Designing a minibinder for adenylate kinase

The target is a protein from Bacteroidales annotated as adenylate kinase, and the sequence here may be a single domain of it.

Target sequence: MKRAIVIGCPGAGKSTFSRKLSAKTGFPLHYLDMIWHLPDRTTLSREEFVERLQGIMSGDQWIIDGNYLHTLPMRLNRCDTVFFFDLPLDLCLAGAEERFGKRREDMPWTDNEMNPEFRQWIVDFPTQQLPVIRKLLSERINDVNVFTFRSRTEADNFIANLENLI

Its binding site spans helices and loops. The helices present residues such as W36, R46, L69, H70, E117 and W121, while the loops supply, among others, the stretch from R41 to S45 and W109. Facing them is a 79-residue minibinder.

Starting binder: RYLSKEEISEFFRFQMFYYGGYYPFVDNQDVREIINRAFAEGKSIEEALAEAAAYFRSKGLSEHQIEFLLEELRKFLNQ

Backbone model:
Amino acid sequence: MKRAIVIGCPGAGKSTFSRKLSAKTGFPLHYLDMIWHLPDRTTLSREEFVERLQGIMSGDQWIIDGNYLHTLPMRLNRCDTVFFFDLPLDLCLAGAEERFGKRREDMPWTDNEMNPEFRQWIVDFPTQQLPVIRKLLSERINDVNVFTFRSRTEADNFIANLENLI
Amino acid sequence: RYLSKEEISEFFRFQMFYYGGYYPFVDNQDVREIINRAFAEGKSIEEALAEAAAYFRSKGLSEHQIEFLLEELRKFLNQ
């Protein structure tokens, strides 16, 4: 494992896993949310975002955390490993709700409460995003190692076993 | 050229899930009403989009965010 991506439902625990993975491997960690979003709540242009992403992926070792499905094909072309967080929806919603009003390492700004549109976006993940993710992963099953986590415990066990294998 | 409540909601949900386009200060219904009013007045798609651009700017979107949203709206309205 040299080049990893971490994807899955918002609130599932991706950023916690990504930090633990980075600490264990020494690979630089990049949050797509910290690249895309600016502190004034605007964003980079699409072109700037893709350029930054391409620059990161030119390296030999990295961890990239985030969905941003329009860029997933290019990330899949460069990664050797995928960590896919496929948790039950209710756990993802609970995890996302716990983040509001708190400073986060993976976002340049803080929201005080979850608005209904953001909640609905999470509710729609299984019908809107998951089919796209599954299709793209299925096209790469022979080229990329995919680890699917259905609980946070499975993700924690992976990190623990990785230390034992080093 | 009538834009339903369901259609505008679908548009903005796609922007969020596919591109990461999150616009918490934009009211989807305001965008819908601006566009539908322009069409009811006989305005072109480009004229309707110009009014939407003014609205987006008033909500603090940057020019490149506006340009991207207008291009996506243009594609959506031509379906």

Each round mutates the incumbent, the best binder so far. Every structure and binding effect here comes from computation rather than experiment.

Round 1. What is the verdict on N28->F/Q65->E? Prediction: beneficial. In the binder's second helix, F28 rests against target E117, where asparagine made a hydrogen bond. In the fourth helix, E65 keeps glutamine's contact with target T42 and adds hydrogen bonds to T43, including its backbone. Binder Y22 also gains target H37 and R41, while binder Y19 leaves R46. The two mutations cannot be judged separately here, and both enter the incumbent.

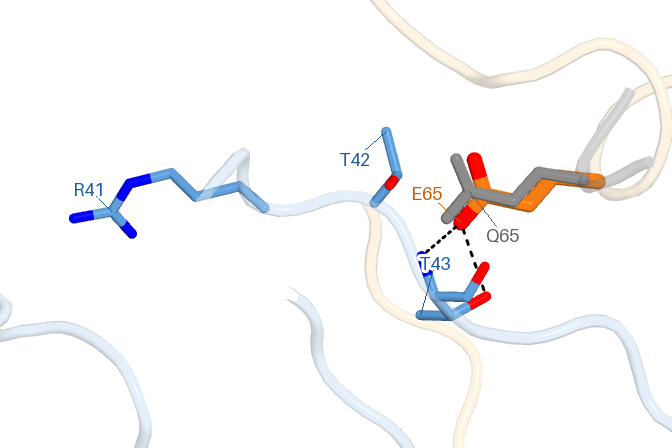
Q65->E beside target R41, T42 and T43, with the old side chain gray, the new one orange and target residues blue. Only one of the repeated predictions is pictured each time, with dashes for its possible hydrogen bonds; the text counts only contacts that most of the models share.

Round 2. Does E65->M weaken binding? Prediction: yes, it is weaker. Methionine still touches target T42 but loses the hydrogen bonds to T43, which suggests that a greasy side chain is a poor substitute for a carboxylate beside this polar loop. E65 stays.

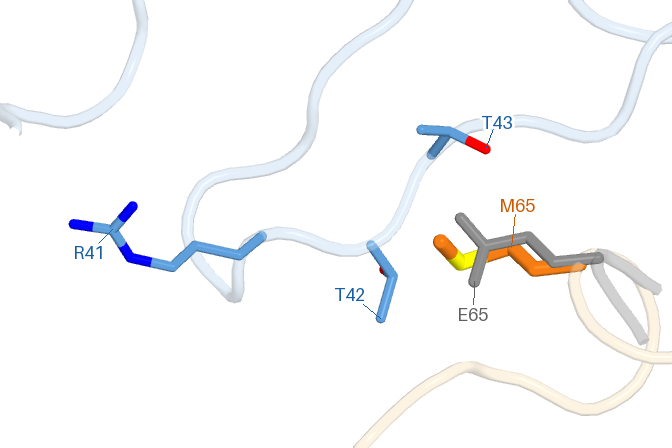
E65->M with target R41, T42 and T43.

Round 3. If we make G20->N/F68->L, does binding suffer? Prediction: yes, severely. In the incumbent, the loop residue G20 hydrogen-bonds through its backbone to target W36, and F68, in the fourth helix, lies against target R46. The mutant cannot be placed reliably on the target. The loop may need glycine's flexibility, or R46 an aromatic partner, but we cannot tell which. Both mutations are dropped.

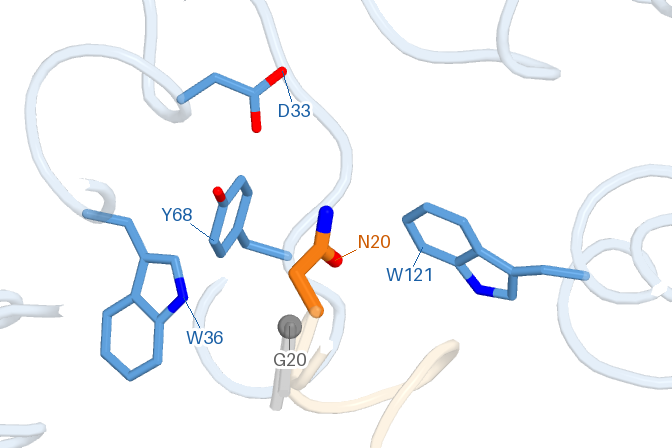
G20->N with target D33, W36, Y68 and W121.

Round 4. The verdict on H64->L? Prediction: strongly detrimental. From the fourth helix, histidine hydrogen-bonds to the backbone of target T43 and touches S45. Leucine has no polar atoms in its side chain and makes no lasting contact, so an anchor on this loop appears to be lost. We keep H64.

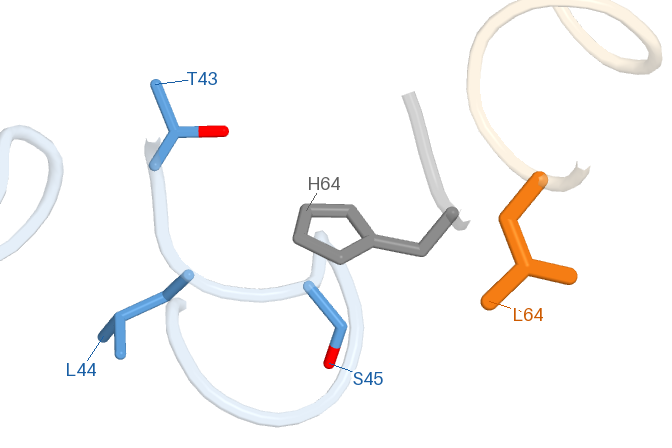
H64->L with target T43, L44 and S45.

Round 5. Does F17->W make this a weaker binder? Prediction: no, a stronger one. F17, in the first helix, sits against target W121, D124, Q128 and Q129. Tryptophan gives up D124, keeps the others and reaches L69 and V132. Its larger ring probably covers this partly hydrophobic surface more fully. W17 joins the incumbent.

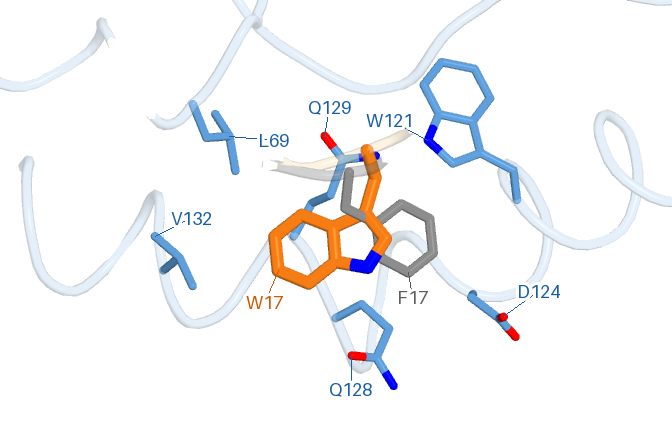
F17->W with target L69, W121, D124, Q128, Q129 and V132.

Round 6. Would binding suffer with Y18->Q/Y22->I? Prediction: yes, greatly. Y18, in the first helix, lies against target L69 and H70 and shares backbone hydrogen bonds with them. Y22, in the following loop, contacts target H37, R41 and W109 and hydrogen-bonds to R41. Without these two rings no dependable complex emerges, though neither loss can be singled out. Both tyrosines remain.

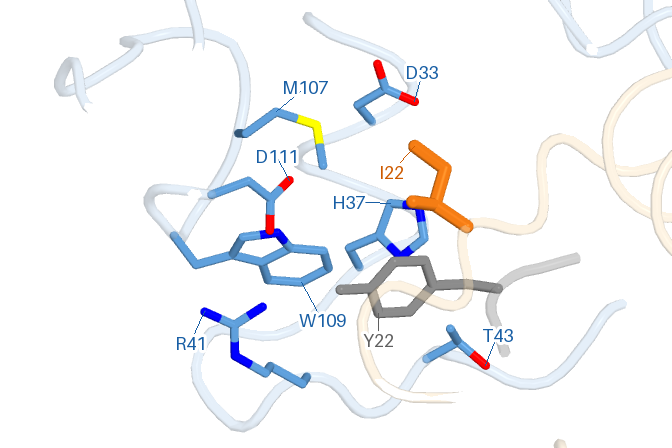
Y22->I with nearby target residues, including H37, R41 and W109.

Round 7. What is the verdict on E10->A? Prediction: about neutral. Neither glutamate nor alanine at this first-helix position holds a contact with the target, which probably explains why removing the charge matters so little. The incumbent is unchanged.

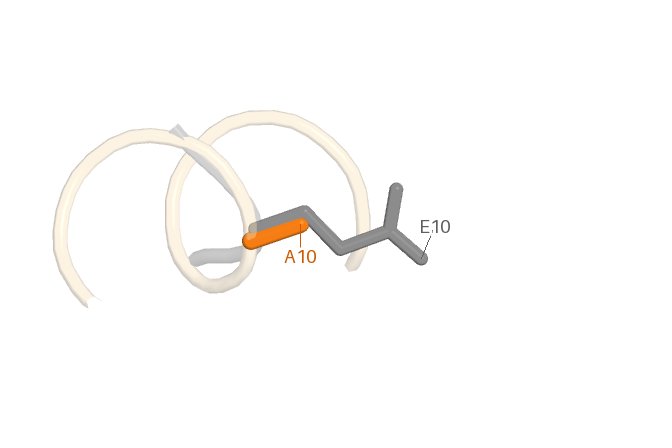
E10->A, with no target residue near enough to draw.

Round 8. Does F68->W weaken the binder's hold? Prediction: no, it strengthens it. Both rings lie against target R46, but tryptophan offers a broader, more electron-rich face, generally a good partner for arginine. Binder E65 now forms a salt bridge with R46 too, and binder M16 gains contact with target E117, so the benefit may be partly indirect. W68 is carried forward.

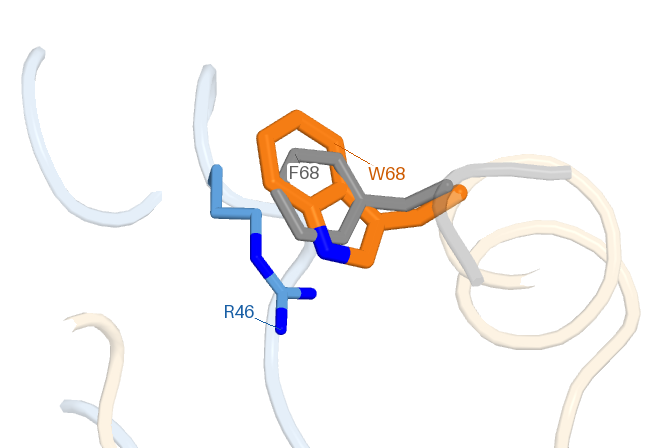
F68->W with target R46.

Round 9. If we make R13->L/Y18->W, does binding suffer? Prediction: yes, it does. In the first helix, R13 trades its salt bridge with target E117 for leucine packing against Q120 and W121. W18 preserves tyrosine's contacts with target L69 and H70, but its neighbor W17 loses V132 and a hydrogen bond to Q128. The lost charge or the disturbance to W17 could be responsible. Neither mutation is kept.

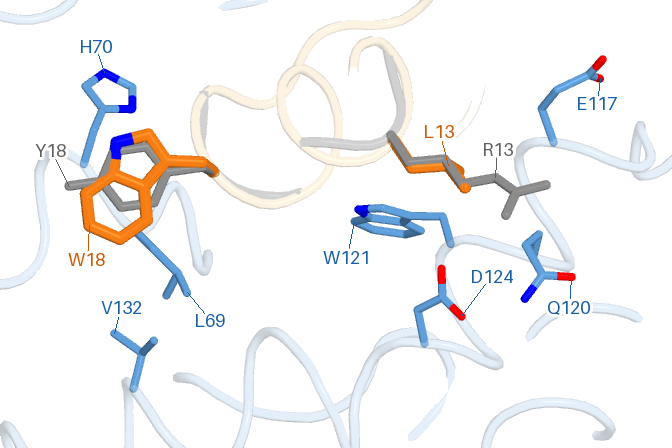
R13->L/Y18->W with target residues including L69, H70, E117, Q120 and W121.

Round 10. Your verdict on W17->Y/H64->E? Prediction: strongly detrimental. The pair shrinks the ring that spans target L69, W121 and V132 and replaces the histidine holding the T43 backbone. The mutant has no trustworthy placement, so its contacts cannot divide the blame. The incumbent stands.

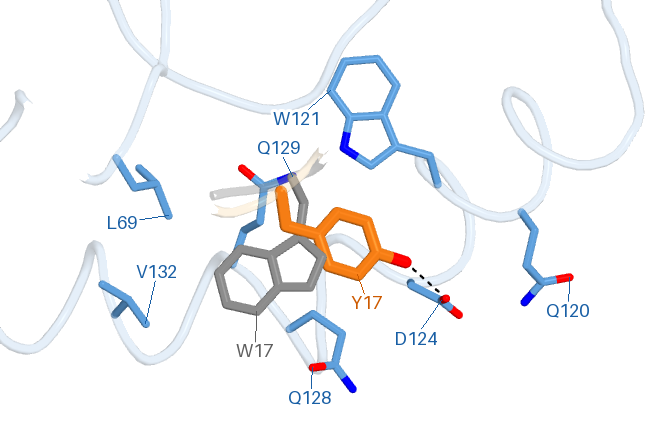
W17->Y with target residues including L69, W121, Q128 and V132.

Round 11. Does E65->Q make a weaker binder? Prediction: yes, weaker. Restoring the original glutamine gives contact with target T42 and a hydrogen bond to T43, but removes the salt bridge with R46. Because the two side chains are nearly the same shape, the likely lesson is that charge matters here beyond hydrogen bonding alone. E65 is retained.

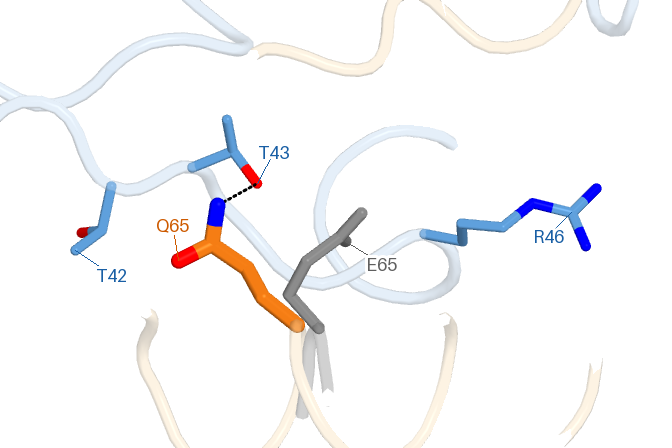
E65->Q with target T42, T43 and R46.

Round 12. Would binding suffer with W17->I? Prediction: yes, badly. Isoleucine still meets target W121, Q128 and Q129, but loses L69, V132 and the hydrogen bond to Q128. Binder M16 also slips from target E117. Being hydrophobic seems insufficient without tryptophan's reach and ring NH, and W17 stays.

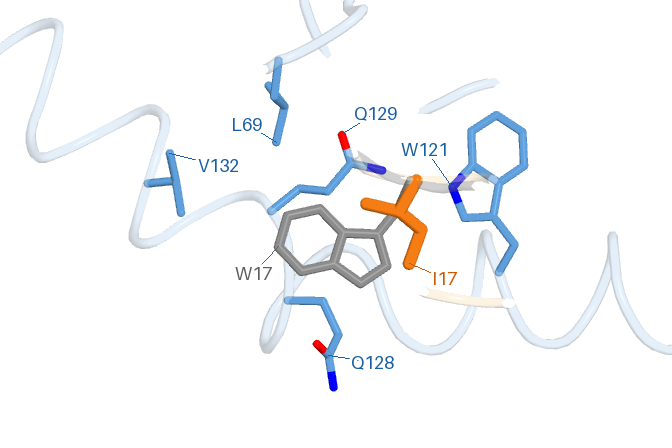
W17->I with target L69, W121, Q128, Q129 and V132.

Round 13. The verdict on G60->Y/E65->Y? Prediction: highly detrimental. The binder's loop residue G60 only grazes target T42, while E65 pairs with R46. With tyrosines at both, the bound arrangement becomes uncertain. Losing the charge would fit the other substitutions at 65, though a bulky ring in place of a loop glycine may also hurt. We discard both.

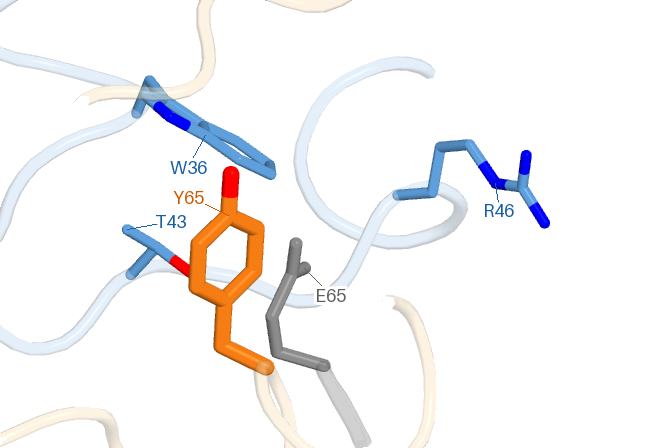
E65->Y with target W36, T43 and R46.

Round 14. Does H64->W weaken binding? Prediction: yes, by a wide margin. Tryptophan keeps the hydrogen bond to the target's T43 backbone, adds one to the L44 backbone and lies along T43, L44 and S45. These contacts do not explain the loss. Since leucine also fares badly, histidine's combination of modest size and polarity may be what fits. H64 remains.

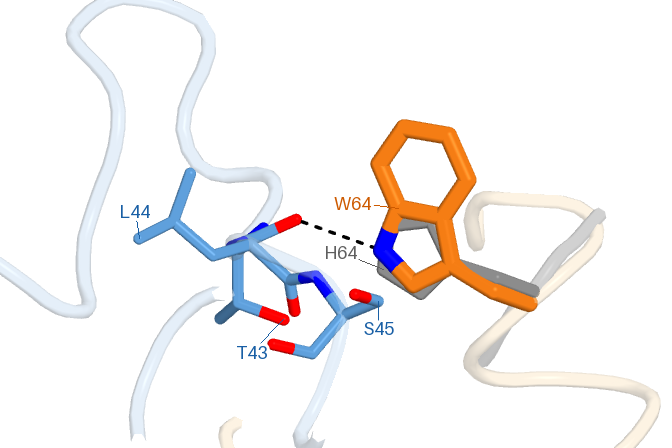
H64->W with target T43, L44 and S45.

Round 15. If we make W68->V, does binding suffer? Prediction: yes, it suffers. Valine still touches target R46, and binder Q15 and Y19 pick up contacts with that arginine, but E65 loses its salt bridge and M16 leaves target E117. This reverses the gains of round 8, suggesting that the large ring helps hold R46 where E65 can reach it. We keep W68.

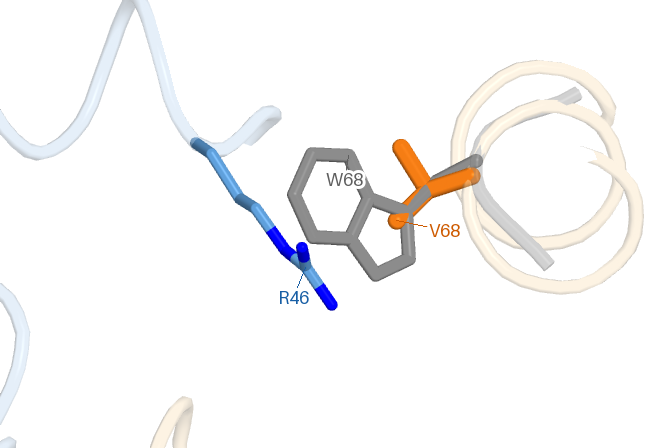
W68->V with target R46.

Round 16. What is the verdict on Y18->K/Y22->A? Prediction: strongly detrimental. Lysine puts a flexible, charged chain where a ring covered target L69 and H70, and alanine is presumably too short to span H37, R41 and W109. No convincing complex results. As in round 6, the tyrosines change together, so their separate worth is unknown. The incumbent holds.

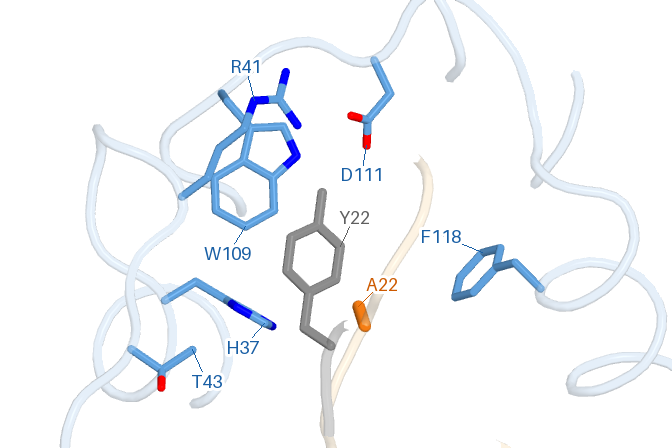
Y22->A with target residues including H37, R41 and W109.

Round 17. Does M16->T/W17->Y make this a weaker binder? Prediction: yes, much weaker. M16, in the first helix, lies against target E117 and W121, whereas threonine only brushes W121. Y17 gains a hydrogen bond to target D124 but loses the one to Q128, along with L69 and V132. Binder F28 also leaves E117. Both smaller side chains probably cover the target less well, in unknown proportion, and neither is adopted.

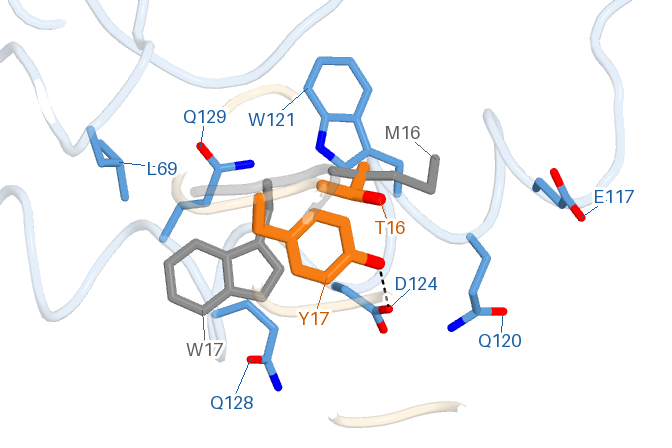
M16->T/W17->Y with target residues including L69, E117, W121, D124 and Q128.

The best design overall is the incumbent from round 8, carrying F17->W/N28->F/Q65->E/F68->W. It is predicted to bind far better than the starting design.

Final binder: RYLSKEEISEFFRFQMWYYGGYYPFVDFQDVREIINRAFAEGKSIEEALAEAAAYFRSKGLSEHEIEWLLEELRKFLNQ

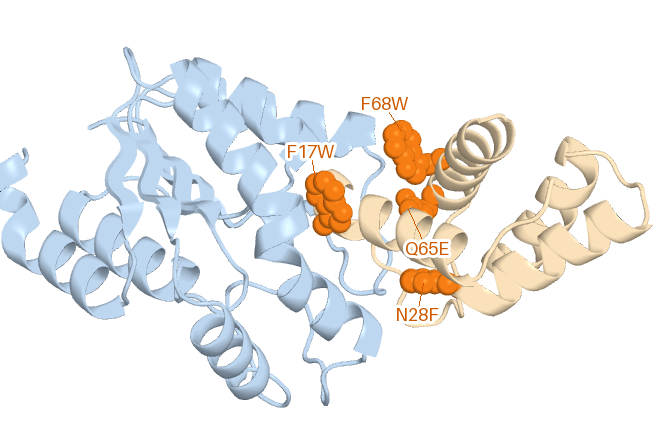
The final complex, with the target pale blue, the binder pale orange and side chains that differ from the start as orange spheres.

So what does this target want from a binder? On the binder's first helix, the predictions favor tryptophan at 17, broad enough to span target L69, W121 and V132 while hydrogen-bonding to Q128. On the fourth helix, they favor histidine at 64 against the target loop from T43 to S45, with glutamate at 65 and tryptophan at 68 offering target R46 both a negative charge and an aromatic face.

They also favor keeping the binder's positive R13, long M16, flexible G20 and aromatic Y18 and Y22, although that evidence comes only from paired mutations. F28 is never tested alone, and position 10 tolerates alanine. The changes expected to cost binding are smaller side chains at 17 or 68, an uncharged residue at 65, leucine or tryptophan at 64, and removing the rings at 18 and 22 together.